Researcher: The target is glutathione peroxidase: MLMRWLAVPALMVAFGGVAMAADCPPLLEGQLPKLRAKESIDLCQRFAGKPLVIVNTASFCGFAPQFKGLEALYQRYKGDGLEVIGVPSDDFKQEAKTGEETAKVCYVNYGVTFTMTEPQKVRGPDAAHLFKVLAEQSNAPKWNFYKYVVDRQGKVVASFSSLTKPDSPELIEAVERALAL

The starting design is a 63-residue minibinder: MEELIRRLLRLIRELKDPELTGALIDFLRFIVDNEDDDDDDDDDDEEILEMMIDEIEKLLARQ

Computed backbone of the complex, before any changes:
């Protein structure tokens, strides 16, 4: 009685190393033009899975010195994966008339190294998609230098008015919370 | 309008924060200087003043 062992080759279905593309969170859908560059920023490609601080800015606002604190925040946490996105706007009538002057203020005068977009609308029906979703998840900006802390899943974990400095304990706590999620 | 301005100035003094004071005086100057350059923003100016007053009152309540 000869038992022939038929070796059935175990079909190893190797999941080929194709990383499944993560869904783009609604907040990061689309593109925004980069300040004083010809490129547009694909927000999901650049920022998906990263903790974020998003800020609407204006060059001639009395809160514009907060650019220094935002740069310091970025420098402190960029090694942990934090990104900062500054979105200039004239919606409160304090932005420069040209992208050249806008860039001079943030890049030259304040030494900003984090991402800046071309000026956008940030409130009302014509707001950039990014700010429509921020408003849905929290609140629309009511003045310049509103700050939105966003976790790795594209969810707003906190928002702050113009009066909250970038180095405030409550903003730092929100950033560290977003880093941990 | 004048009552909101007086209230804002009182709250700015209560903050005792030179950096915020400077920024809020610039804010107030901007609102006042653009009141006459009105393209139908009069009600919006009072709403913005009320918003800033509310934010300062929240900040003071946390002190």
């Amino acid at each position: 009685m000869l038992m022939r062992w038929l070796a059935v080759p175990a079909l190893m279905v190797a999941f080929g190393g194709v990383a499944m593309a993560a869904d783009c969170p609604p907040l990061l859908e689309g593109q925004l033009p980069k300040l004083r560059a010809k490129e547009s920023i694909d927000l999901c490609q650049r920022f998906a899975g990263k903790p974020l601080v998003i800020v609407n800015t204006a060059s001639f606002c009395g809160f514009a010195p907060q650019f220094k604190g935002l740069e310091a925040l970025y420098q402190r946490y960029k090694g942990d994966g934090l990104e900062v996105i500054g979105v200039p706007s004239d919606d409160f009538k304090q932005e420069a008339k040209t992208g050249e002057e806008t860039a001079k203020v943030c890049y030259v005068n304040y030494g900003v190294t984090f991402t800046m977009t071309e000026p956008q609308k940030v409130r009302g029906p014509d707001a950039a998609h990014l700010f429509k979703v921020l408003a849905e998840q929290s609140n629309a900006p009511k003045w310049n230098f509103y700050k939105y802390v966003v976790d790795r899943q594209g969810k707003v974990v906190a928002s702050f008015s113009s009066l909250t400095k970038p180095d405030s304990p409550e903003l730092i706590e929100a950033v560290e919370r977003a880093l941990a999620l | 309008m004048e009552e909101l301005i007086r209230r804002l100035l009182r709250l700015i003094r209560e903050l005792k924060d030179p950096e915020l004071t400077g920024a809020l005086i610039d804010f107030l100057r901007f609102i006042v200087d653009n009141e006459d350059d009105d393209d139908d923003d009069d009600d919006d100016d009072e709403e913005i003043l009320e918003m800033m007053i509310d934010e300062i009152e929240k900040l003071l309540a946390r002190q």

How does it sit?

Modeller: Every structure and outcome here is computed, not measured. The binder's second and third helices lay hydrophobic side chains against target F63, W143 and L163. Binder D17 and E19 form salt bridges with target K165, and binder D41 with target K93.

Researcher: The first trial combines D39Q, M52W and I56K. In helix 3, M52 touches target F63, W143 and L163, and I56 touches target L163. Loop residue D39 has no steady partner.

Modeller: Predicted binding is sharply reduced, with no reliable pose. Added bulk or charge may disrupt the hydrophobic patch.

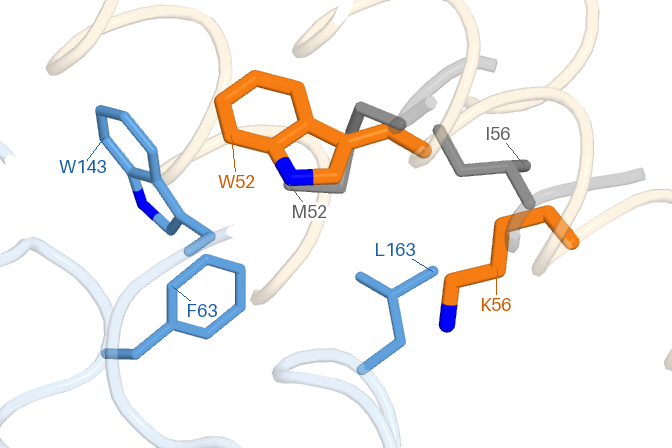
M52W and I56K overlaid on the earlier pose by target F63, W143 and L163, with old side chains gray, new ones orange and target residues blue. In every panel, a dashed line is a polar contact in that particular model; some don't hold up in repeat predictions, and the text doesn't count them.

Researcher: What about E55Y and R62F in helix 3? E55 rests against target S161 and L163, while R62 grazes target E170.

Modeller: The calculation strongly disfavors the pair and cannot place the binder confidently. Aromatic rings may fit these polar positions poorly.

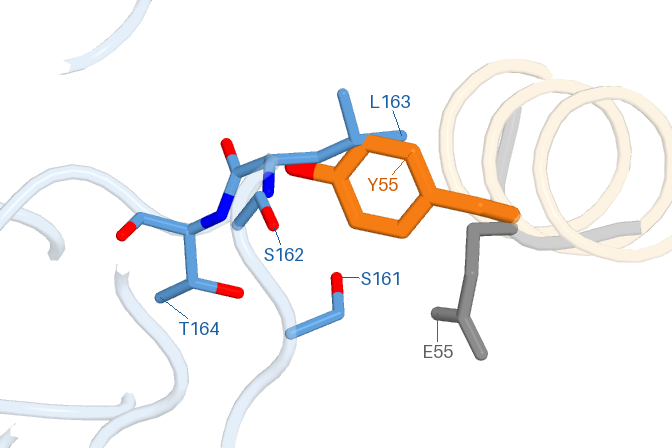
E55Y overlaid on the earlier pose near target S161 and L163.

Researcher: And A23G with L24A in helix 2? They contact target F63 and L163, respectively.

Modeller: That scores below the start. G23 only brushes target G62 and F63, and A24 grazes target F63 and loses L163. Lost hydrophobic packing is the likely cost, though neither swap is isolated.

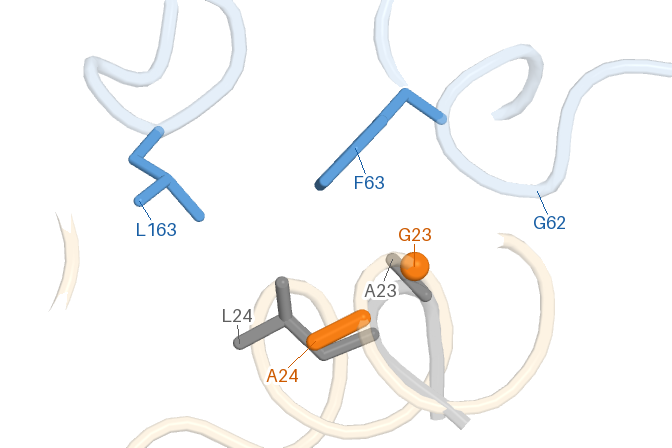
A23G and L24A beside target G62, F63 and L163.

Researcher: Next come A23V, D26F and E55M. A23 meets target F63, D26 target G62, and E55 target S161 and L163.

Modeller: Predicted binding is greatly reduced, and no dependable pose emerges. Larger side chains might crowd the target surface around G62.

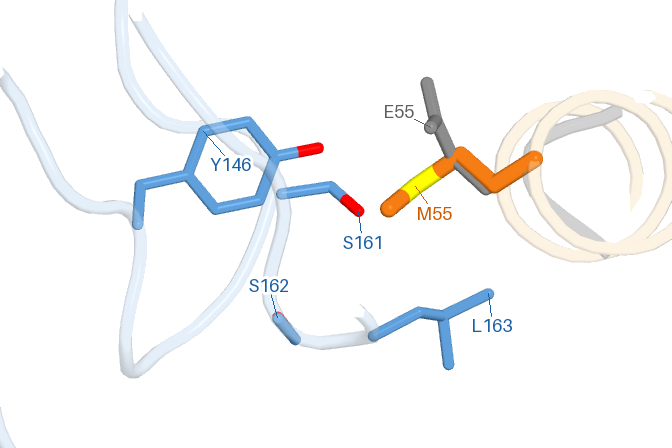
E55M overlaid on the earlier pose near target Y146, S161 and L163.

Researcher: How about D26E and F27Y, where helix 2 lies against target G62 and W143?

Modeller: They score far below the start. Both swaps are chemically modest, and without a trustworthy pose the cause is unclear.

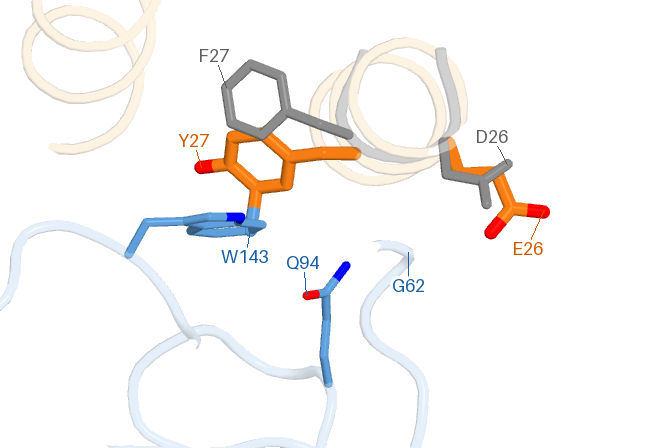
D26E and F27Y with target G62, Q94 and W143.

Researcher: Then E19K, L24I and F30Y? E19 pairs with target K165, L24 touches target L163, and F30 lies against target K93, Q94 and W143.

Modeller: These are heavily disfavored, leaving the placement uncertain. The new lysine could repel target K165, but either other swap may contribute.

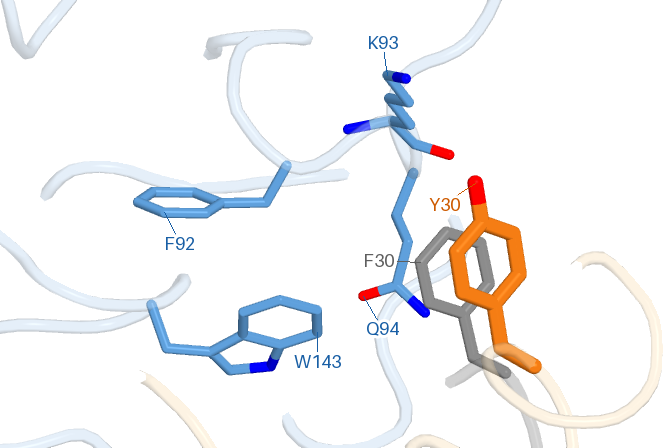
F30Y overlaid on the earlier pose by target K93, Q94 and W143.

Researcher: What of L20V, D41E and E55D? L20 contacts target L163 and K165, D41 pairs with target K93, and E55 meets target S161 and L163.

Modeller: Predicted binding is much reduced, with no settled pose. Charges are preserved, so side-chain reach and shape may matter.

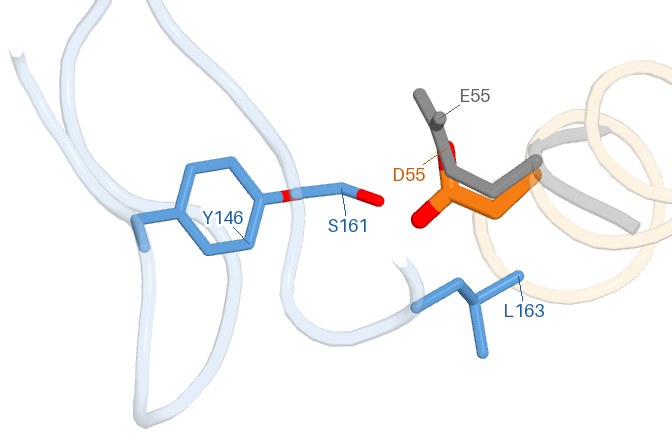
E55D overlaid on the earlier pose near target Y146, S161 and L163.

Researcher: And L24M, F27Q and D39F? L24 sits on target L163 and F27 on target W143, while D39 lacks a stable contact.

Modeller: This scores far below the start and cannot be positioned reliably. Polar glutamine may cover the target tryptophan poorly, though its effect is not separable.

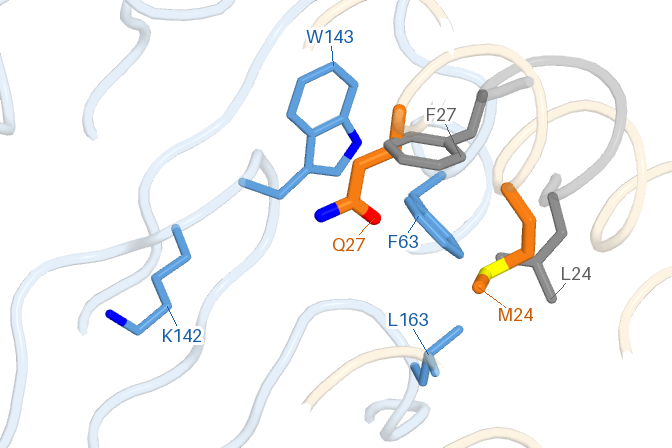
L24M and F27Q with target F63, W143 and L163.

Researcher: Consider A23I, F27V and F30I, on the helix 2 face that meets target F63, W143, K93 and Q94.

Modeller: The calculation strongly disfavors them and finds no convincing pose. Three beta-branched residues could strain the helix or spoil its fit.

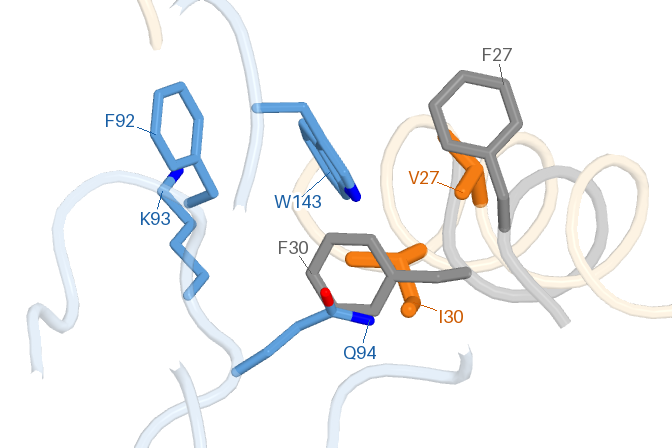
F30I and F27V near target K93, Q94 and W143.

Researcher: What do L20Y and D39L do? L20 lies against target L163 and K165, and D39 has no regular partner.

Modeller: Predicted binding is reduced, so the start remains the working design. Y20 keeps both contacts and hydrogen-bonds to the backbone of target L163, while L39 stays unengaged. These contacts do not explain the decline.

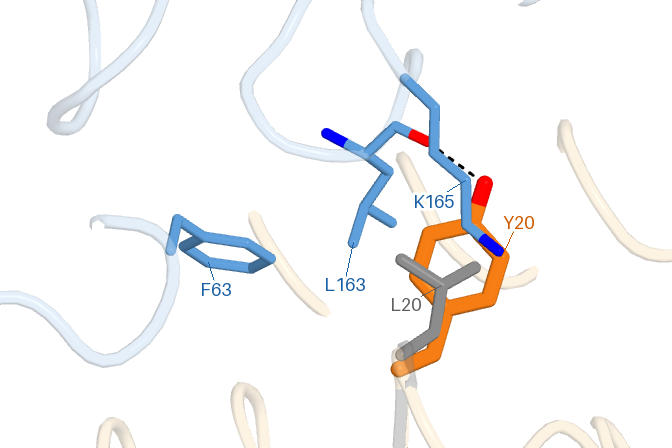
L20Y beside target F63, L163 and K165.

Researcher: How about F30Q and E47D? F30 touches target K93, Q94 and W143, while E47 in helix 3 makes no steady contact.

Modeller: Predicted binding is improved, and this becomes the working design. Q30 keeps the same neighbors, and D47 remains unengaged. Elsewhere, binder N34 meets target K93, and binder D44 forms a salt bridge with target R123. Glutamine may suit this partly polar edge, but the credit cannot be divided.

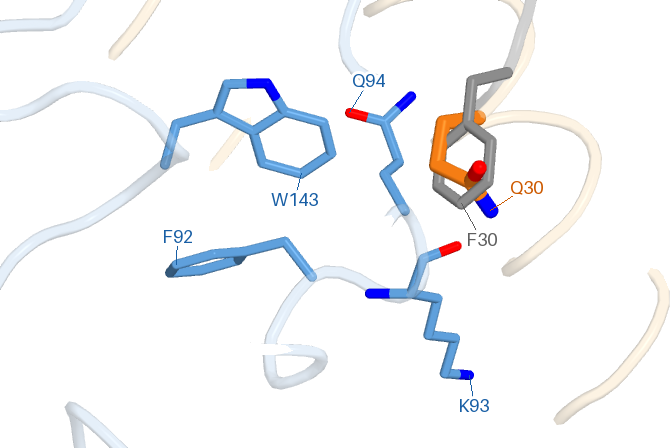
F30Q among target F92, K93, Q94 and W143.

Researcher: Next are F27M, D33R, D45Y and I48L. F27 touches target W143, and I48 in helix 3 touches target F92 and W143. Neither aspartate has a steady partner.

Modeller: The calculation favors the set, and all four carry forward. M27 reaches target F63 and W143, Y45 leans on target W143, and L48 meets target K142 and W143. R33 stays unengaged. Binder D40 gains a salt bridge to target R123, while binder E19 and D41 lose theirs and Q30 leaves target K93. Better packing around the tryptophan may outweigh those losses.

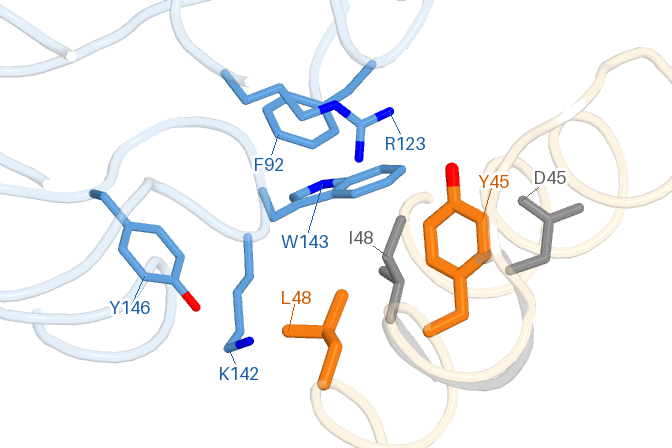
I48L and D45Y near target F92, K142 and W143.

Researcher: What about D26L, I31F, N34Q and E55G? D26 now hydrogen-bonds to target Q94 and the G62 backbone, N34 to the target F92 backbone, and E55 to target S161. I31 touches target W143.

Modeller: That scores far below the working design. F31 still meets target W143, but L26, Q34 and G55 merely graze the target. Binder L24 loses target L163, M27 loses target F63, and D40 loses its salt bridge. The missing hydrogen bonds probably matter, despite new ones from binder Q30.

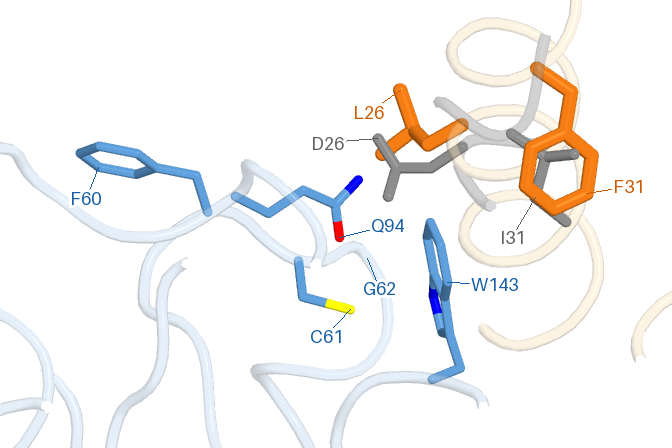
D26L and I31F with target G62, Q94 and W143.

Researcher: And D26E with L48M? D26 bonds to target G62 and Q94, and L48 rests on target K142 and W143.

Modeller: The pair is disfavored by the calculation. E26 preserves the hydrogen bonds, but M48 keeps only target K142, and binder D40 loses target R123. Reduced cover of the tryptophan may be responsible, though D26E also appeared in an earlier disfavored pair.

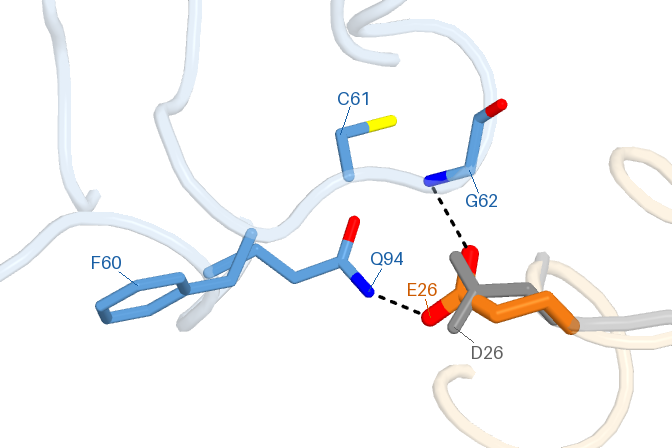
D26E beside target C61, G62 and Q94.

Researcher: What happens with A23G, M51E and I56V? A23 contacts target G62 and F63. In helix 3, M51 skims target Y146 and S161, and I56 skims target L163.

Modeller: This scores above the working design and replaces it. E51 forms a salt bridge with target K142 and a hydrogen bond with target Y146, while G23 and V56 touch only lightly. Binder L20, L24 and Q30 gain interactions, and M27, D40 and E55 lose some. Glutamate plausibly suits its polar neighbors, although no trial isolates it.

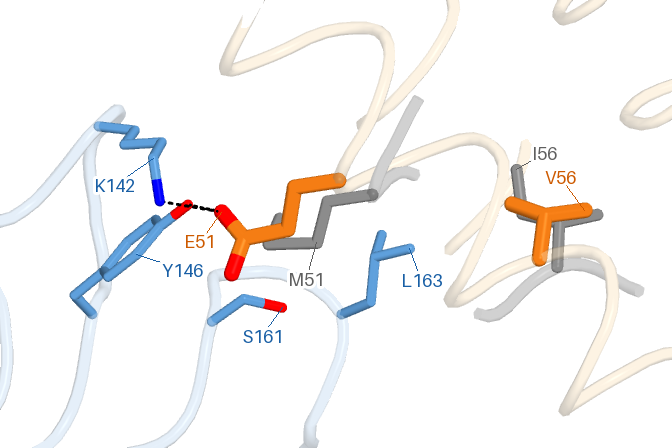
M51E and I56V near target K142, Y146 and L163.

Researcher: Which design is best overall?

Modeller: That one, with predicted binding greatly improved over the start. It carries A23G, F27M, F30Q, D33R, D45Y, E47D, I48L, M51E and I56V: MEELIRRLLRLIRELKDPELTGGLIDMLRQIVRNEDDDDDDDDDYEDLLEEMIDEVEKLLARQ

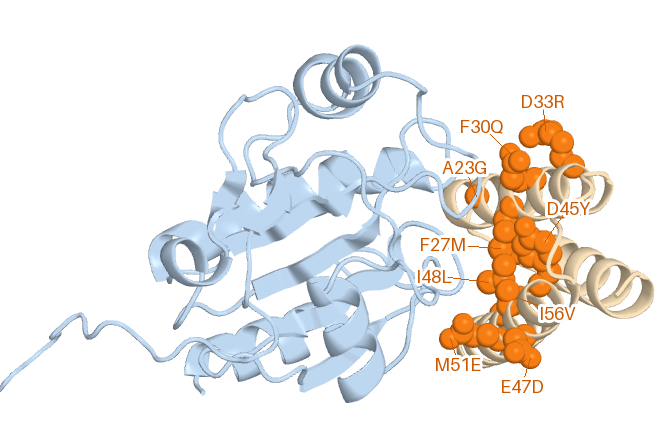
The final complex, with the target pale blue, the binder pale orange and side chains that differ from the start as orange spheres.

Researcher: So what does this target want from a binder?

Modeller: The predictions favor a hydrophobic center with a polar rim. In the confidently modelled final interface, binder L20, L24 and M52 cover target L163, with L24 also reaching target F63. Binder M27, I31 and L48 surround target W143.

At the rim, they favor hydrogen bonds from binder D26 and Q30 to target Q94, D26 to the target G62 backbone, E51 to target Y146, and E55 to target S161. Acidic binder residues meet the positive charges: D17 pairs with target K165, D37 and D39 with target K93, D44 with target R123, and E51 with target K142.

They disfavor combinations that replace binder L20, L24, D26 or E55, put branched residues at position 23, or add bulk and charge at 52 and 56. Because every trial combines swaps, these single-position preferences remain inferences.